# A minibinder against the toxin RelE, mutation by mutation

The target was RelE, the toxin of a bacterial toxin-antitoxin addiction module.

Target sequence: MSRIVTFYKTIDGRCPIQYFLDSLPSKVTQKVTWILSLLEDLDVVPSSYFKKLVGTEEIWECRIQFGSNAYRIFCFFVDNSVIVLTHGFIKKSQKIPKYEIEKAEAYRRDFLERRKRHE

Starting binder, 94 residues: SEESAAERLIILIIELMAFLRDQASDGKSSSRSRRRAIREIIRIIISLLRGIRDPAAREAIIEAVDEFFDGFDSESDDDDDDDDDDDDDDDDEQ

Folding the sequences together gives this model.
Amino acid sequence: MSRIVTFYKTIDGRCPIQYFLDSLPSKVTQKVTWILSLLEDLDVVPSSYFKKLVGTEEIWECRIQFGSNAYRIFCFFVDNSVIVLTHGFIKKSQKIPKYEIEKAEAYRRDFLERRKRHE
Amino acid sequence: SEESAAERLIILIIELMAFLRDQASDGKSSSRSRRRAIREIIRIIISLLRGIRDPAAREAIIEAVDEFFDGFDSESDDDDDDDDDDDDDDDDEQ
């Protein structure tokens, strides 16, 4: 019913999503918190806020609009109840840069491979 | 209906939240206390949203919260002077 939202960390302990969040104005961070809480507590979140990224393996995007800025947080599911946030960025054009997608996919692979080894 | 009453209650709560946002526009009242109150109210809204099954009603409420944030951004009341007063370095680090 509810989900767990967690943060991806690199092998050296850095947390890209945390660095992104720390760079945001406090009013934006409050809206991000609201939207992440929706992901945790609602079984169905409107696609205007959360949708699968077309053309990717299993990357989803969390969409935050604030003022004139469109913020994106990429994430993936581990199973049906755990969402791992990889990183965030400000969308500066109508197309998402390929390197952001590639970054999210690389973080997902790293996460999944390390969990296998960490058993 | 029950669901319609819940929707109206949530809209009223959002209006209360907007009132709290605007209450400090005149000065240096505790922005930390106001921010905490808004965060608590948002938690309540989400809890109530879990009981609303109609997708259109859910979306209307979410849009109303979105409009609250837009008004928050477009007003000149400053929540930004709450720099890092909250990092409370105490015993939080795990």

The site lay along the target helix running from Ser26 through Trp34 to Asp41, and on nearby loops. The binder faced it with its second and third helices. Every structure and binding effect described here was computed rather than measured. Each design was compared with the parent sequence, the best one up to that point.

## Along the two contact helices

The F72K, D73Q design brought no predicted gain or loss. Binder Phe72 had rested against target Lys27, whereas neither new residue found a steady partner. The binder shifted, giving up target Asp41 and Leu42 but reaching Gln30, Thr33 and the Gly67 backbone, perhaps an even trade. Neither mutation was kept.

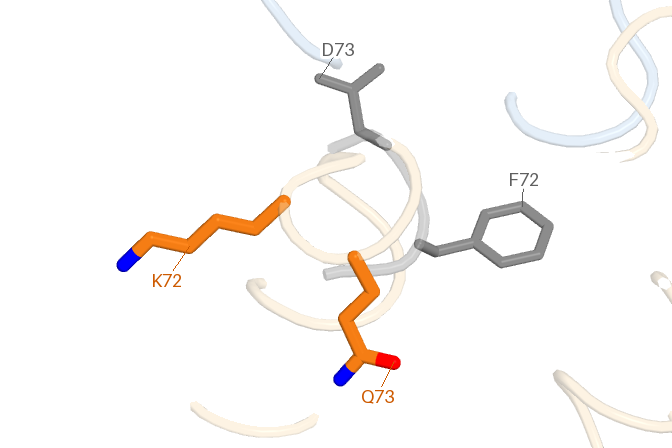
F72K and D73Q, with the old binder laid onto the new pose, old side chains gray and new ones orange; target residues, blue elsewhere, are too distant to be drawn. Here and below, any dashes link polar atoms that lie close in one sampled model; the text follows the consensus of the predictions, so the two can differ.

Against the parent sequence, L49V, D66L and F72W gave weaker predicted binding and were dropped. The complex could not be modelled reliably, so the new contacts are unknown. Binder Asp66 had made a salt bridge to target Lys31 and a hydrogen bond to target Tyr49. Leucine can make neither, though the other mutations may share the blame.

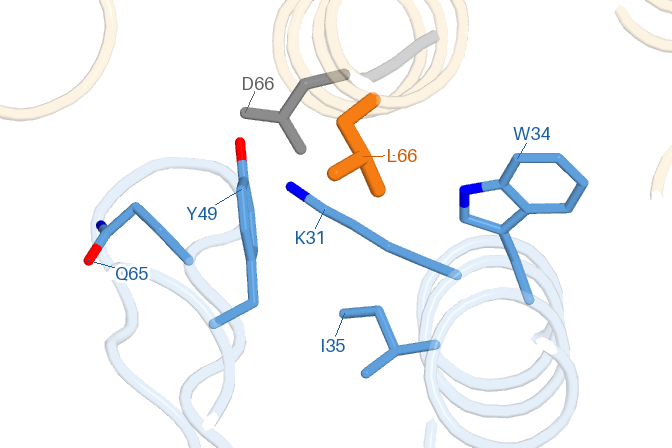
D66L, with target Lys31, Trp34, Ile35, Tyr49 and Gln65.

For I46L, E75Y and D77E, the predicted effect on binding was neutral, and the parent sequence stayed. Binder Leu46 still lay against target Trp34 and Ser37 but no longer reached Asp41. The two new loop residues made no lasting contact.

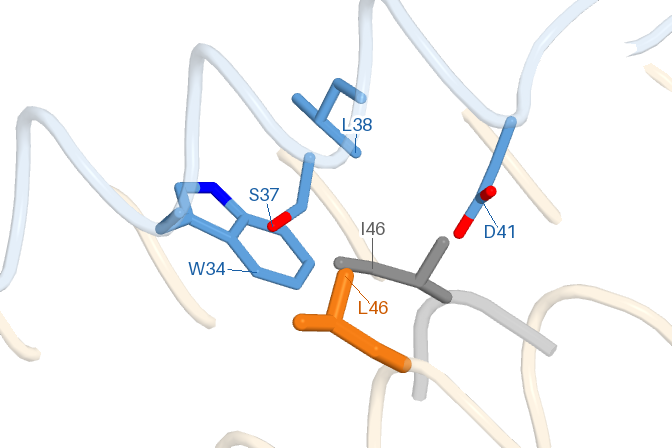
I46L, with target Trp34, Ser37, Leu38 and Asp41.

With R35E, I46T and F72Y, predicted affinity rose sharply, and this design became the parent sequence. Binder Glu35 kept the hydrogen bond to target Ser26 but lost the packing against Gln30, while the smaller Thr46 only grazed target Trp34, Ser37 and Asp41. Binder Tyr72 held target Lys27 and added Phe66. That aromatic contact may have helped, as may replacing a positive charge with a negative one near target Lys27, but the contributions cannot be separated.

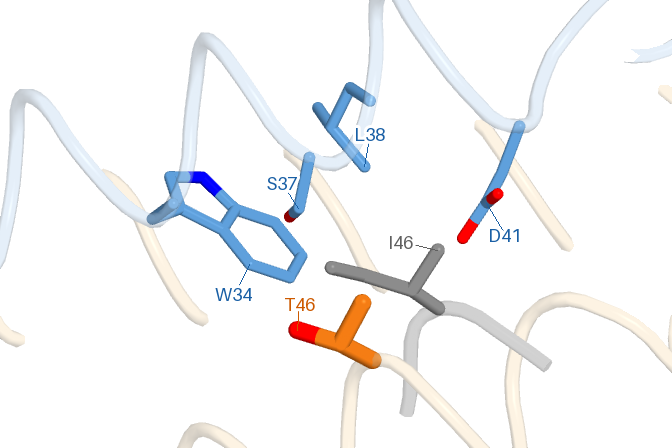
I46T, with target Trp34, Ser37, Leu38 and Asp41.

## The polar rim and the acidic tail

The E35F, R50Q design was judged far worse in predicted binding and was discarded. No dependable model of the complex emerged. A phenylalanine side chain cannot reproduce binder Glu35's hydrogen bond to target Ser26, nor can glutamine reproduce binder Arg50's salt bridge to target Asp41. Disturbing both ends of the site may have been too much.

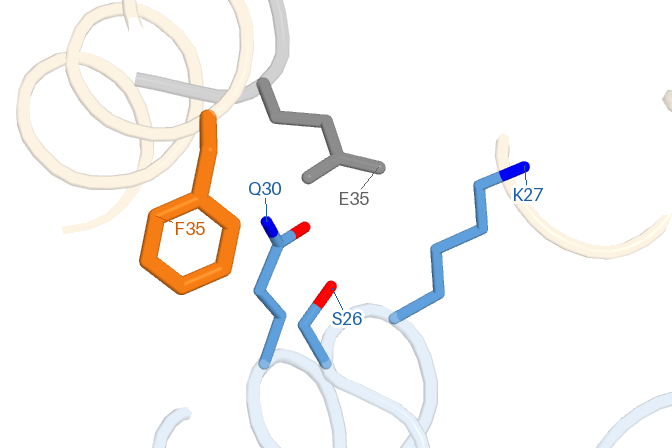
E35F laid onto the earlier design's pose, with target Ser26, Lys27 and Gln30.

Carrying D84L, D91Y and D92E, the modelled complex appeared as stable as that of the parent sequence, which was retained. All three positions sat in the binder's acidic tail and had no steady hold on the target before or after.

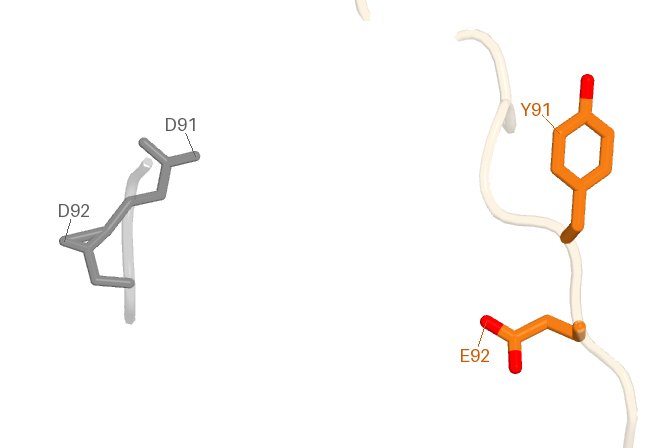
D91Y and D92E, with the old binder laid onto the new pose and no target residue near enough to draw.

The I42L, D85N design was predicted to bind no better and no worse, and was set aside. Binder Leu42 met target Trp34 as isoleucine had, and tail residue 85 lost only a glancing approach to target Arg63 and Gln94. Binder Arg50 lost its salt bridge, while binder Thr46 gained a hydrogen bond to target Ser37, possibly in compensation.

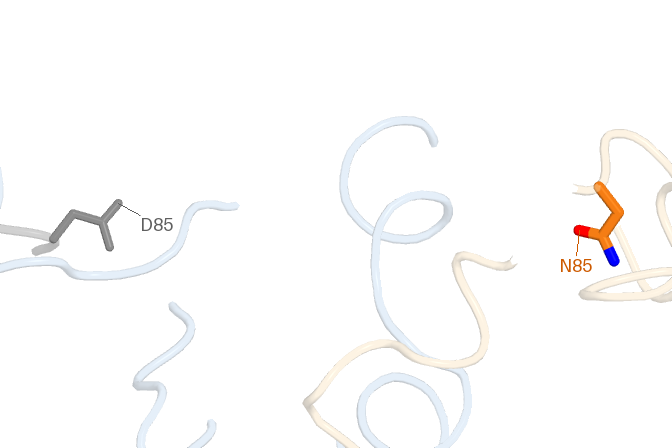
D85N, with the old binder laid onto the new pose and no target residue near enough to draw.

Compared with the parent sequence, E35D with D80F gave stronger predicted binding, and both were carried forward. The shorter binder Asp35 hydrogen-bonded to target Gln30 instead of Ser26, and binder Ile38 and Ile42 settled against that same glutamine. Binder Phe80 found no steady partner. This suggests a closer fit around target Gln30, although neither mutation was tested alone.

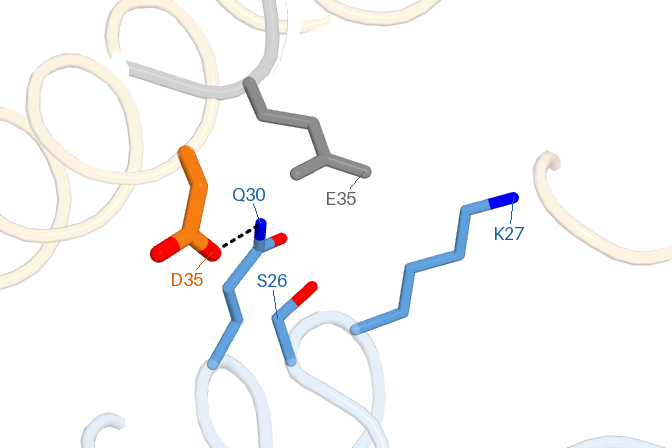
E35D, with target Ser26, Lys27 and Gln30.

For D35K with R58A, the prediction was strongly unfavorable, and both were dropped. Binder Lys35 lost the hydrogen bond to target Gln30, and Ala58 lost arginine's salt bridge to target Asp43. Binder Ile38 and Ile42 also came off target Gln30, and binder Ile45 off target Trp34. Restoring a positive charge near target Lys27 may have added to the cost.

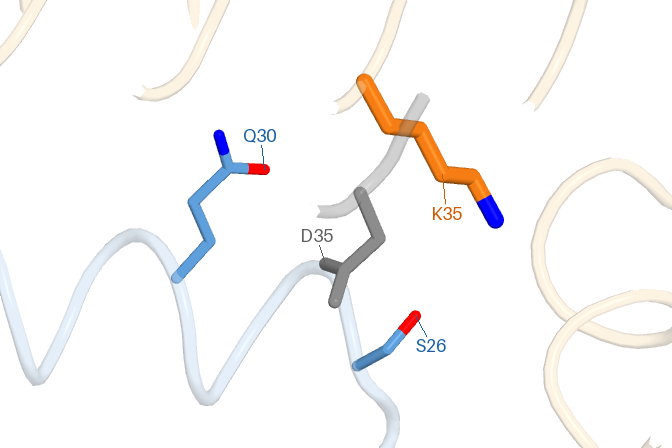
D35K, with target Ser26 and Gln30.

## Around target Trp34 and Gln30

With R43H and F69D, predicted affinity fell steeply, and the design was rejected. Binder Phe69 had covered target Gln30, Lys31 and Trp34, whereas aspartate merely brushed target Lys31 and Phe66, and the binder docked differently. Binder Arg43 had made only marginal contact and histidine made no steady one, so exchanging a large ring for a small charged group seems the likelier cause.

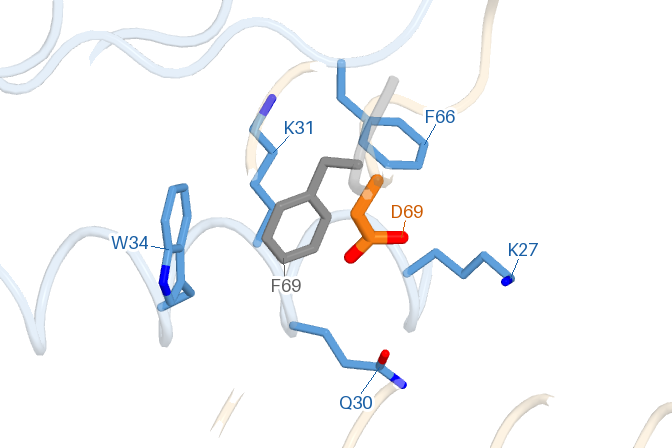
F69D, with target Lys27, Gln30, Lys31, Trp34 and Phe66.

The D35N, R50K design was judged equivalent in predicted binding and was not adopted. Binder Asn35 hydrogen-bonded to both Ser26 and Gln30 of the target. Binder Lys50 lay against target Asp41 without a salt bridge, while binder Asp77 gained one to target Lys27. A short hydrogen-bonding side chain at position 35 apparently sufficed, even uncharged.

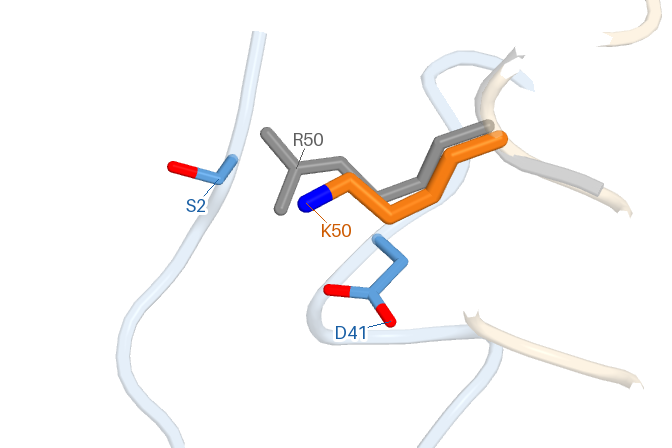
R50K, with target Ser2 and Asp41.

Carrying R50L and I62E, the modelled complex appeared far less stable, so the parent sequence stood. Binder Leu50 touched target Asp41 but could not pair with its charge. Binder Glu62 stayed against target Trp34 and Pro46 but lost Tyr49, and binder Asp66 lost its salt bridge to target Lys31. Since losing the Arg50 salt bridge had been tolerated before, a carboxylate in a hydrophobic patch was probably the greater problem.

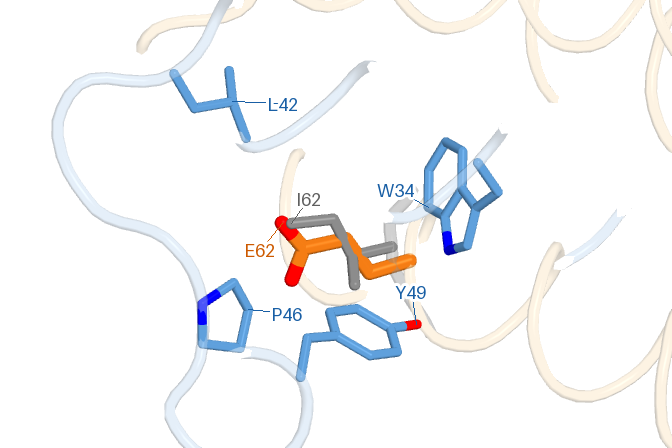
I62E, with target Trp34, Leu42, Pro46 and Tyr49.

The I38L, R39G design was one to drop, with far worse predicted binding. Binder Leu38 scarcely reached target Gln30, where isoleucine had packed, and binder Ile42 and Ile45 lost contacts too. Binder Arg39 had only skimmed target Ser26, Thr29, Gln30 and Thr33, but glycine's flexible backbone may have loosened the second helix.

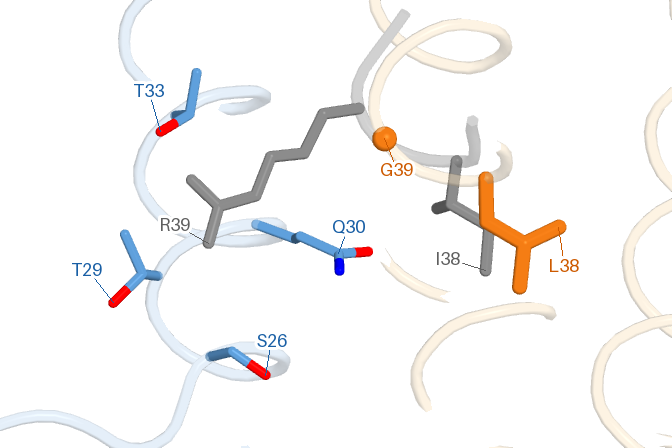
R39G and I38L, with target Ser26, Thr29, Gln30 and Thr33.

Against the parent sequence, R43K, V65L and Y72H gave much weaker predicted binding, and none was kept. Binder Tyr72 had lain against target Lys27 and Phe66 and hydrogen-bonded to Gln30; histidine did none of this. Binder Leu65 still met target Trp34, and binder Lys43 had no steady partner. Lysine at 72 had been tolerated in the starting design, so the wider loss of contact with target Gln30, including from binder Asp35, Ile38 and Ile42, may explain more.

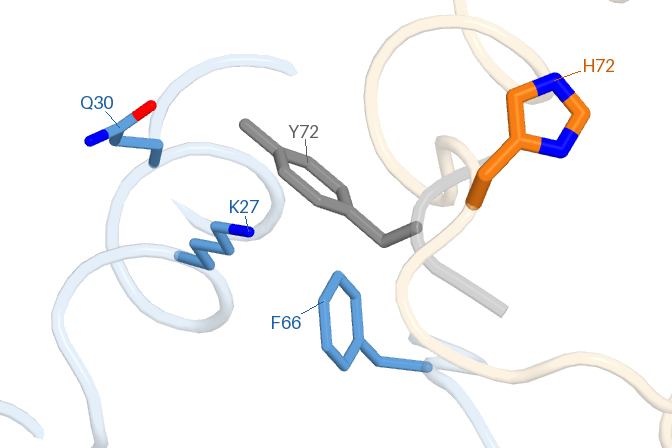
Y72H, with target Lys27, Gln30 and Phe66.

## The second helix and the periphery

For K28L with R43Y, the predicted effect on binding was favorable, and this became the parent sequence. Binder Tyr43 packed against target Thr33, which arginine had only grazed, and binder Arg39 gained a hydrogen bond to the same threonine. Binder residue 28 made no steady contact either way, although leucine could have contributed through the helix itself.

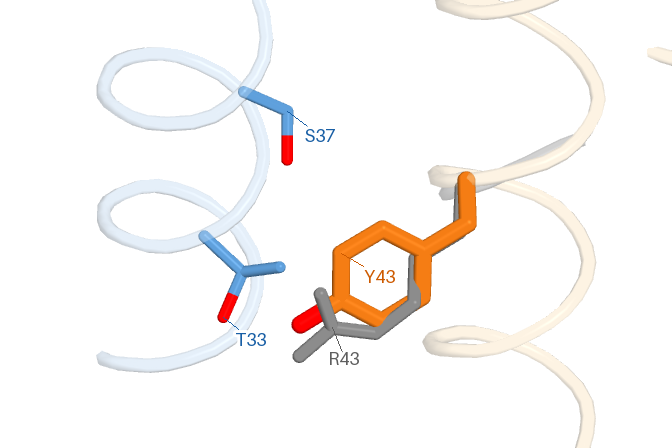
R43Y, with target Thr33 and Ser37.

With I42N, R58L and D90W, predicted affinity dropped sharply, and the mutations were discarded. Binder Ile42 had spanned target Gln30, Thr33 and Trp34, but the polar asparagine kept only Trp34. Binder Asp35 and Arg39 lost hydrogen bonds as the binder shifted. Positions 58 and 90 gave up only faint contacts, which points to position 42 without isolating it.

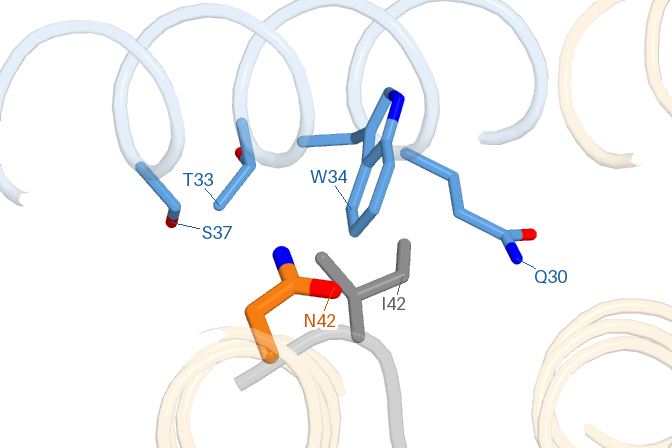
I42N, with target Gln30, Thr33, Trp34 and Ser37.

The E63H, D83R, D84P design was judged level with the parent sequence in predicted binding and was not kept. None of these binder positions, one in the third helix and two in the tail, held the target steadily before or after. New packing by binder Tyr43 and Thr46 brought no evident benefit.

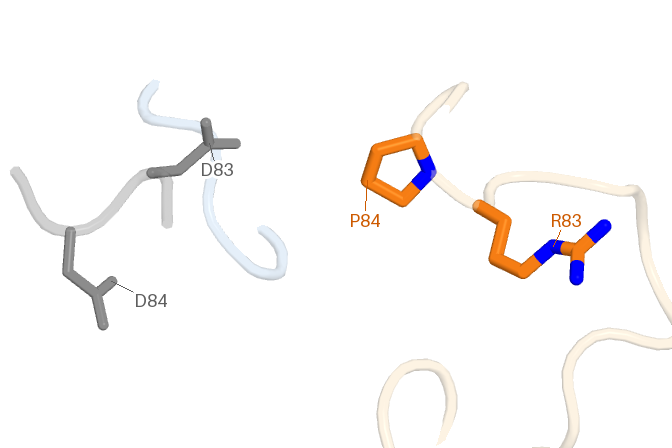
D84P and D83R, with the old binder laid onto the new pose and no target residue near enough to draw.

## The interface as a whole

The best design was the one made with K28L and R43Y, predicted to bind far better than the start and with a confidently modelled interface. Altogether it carried K28L, R35D, R43Y, I46T, F72Y and D80F.

Final sequence: SEESAAERLIILIIELMAFLRDQASDGLSSSRSRDRAIREIIYIITSLLRGIRDPAAREAIIEAVDEFFDGYDSESDDDFDDDDDDDDDDDDEQ

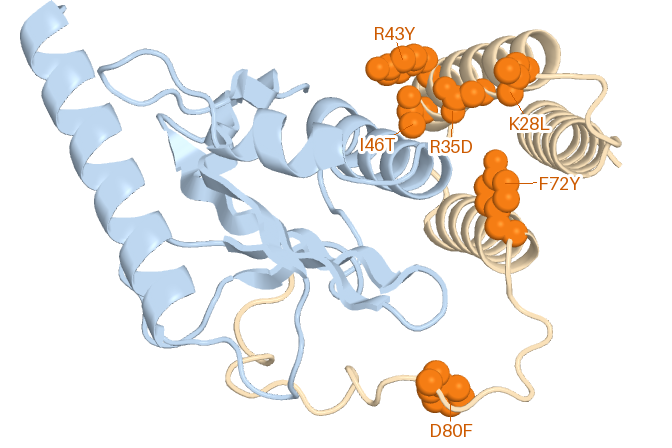
The final complex, with the target pale blue, the binder pale orange and side chains that differ from the start as orange spheres.

Because mutations always came in groups, preferences at single positions remain inferences. The predictions favored a hydrophobic cluster around target Trp34, built from binder Ile42, Ile45, Ile62, Val65 and Phe69, with binder Asp66 alongside to engage target Lys31 and Tyr49. Around target Gln30, they favored a short hydrogen-bonding residue at binder position 35, aspartate or asparagine, backed by Ile38 and Arg39. Binder tyrosines suited position 43, against target Thr33, and position 72, against target Lys27, Gln30 and Phe66. Threonine was accommodated at 46, while the tail and the Arg50 salt bridge seemed to matter little.

The predictions argued against charged or polar residues at binder positions 42, 62 and 69, bulky or positive ones at 35, and glycine at 39. Replacing Asp66 or Arg58 also coincided with losses. Above all, they favored a binder that covered target Trp34 while keeping close contact with target Gln30.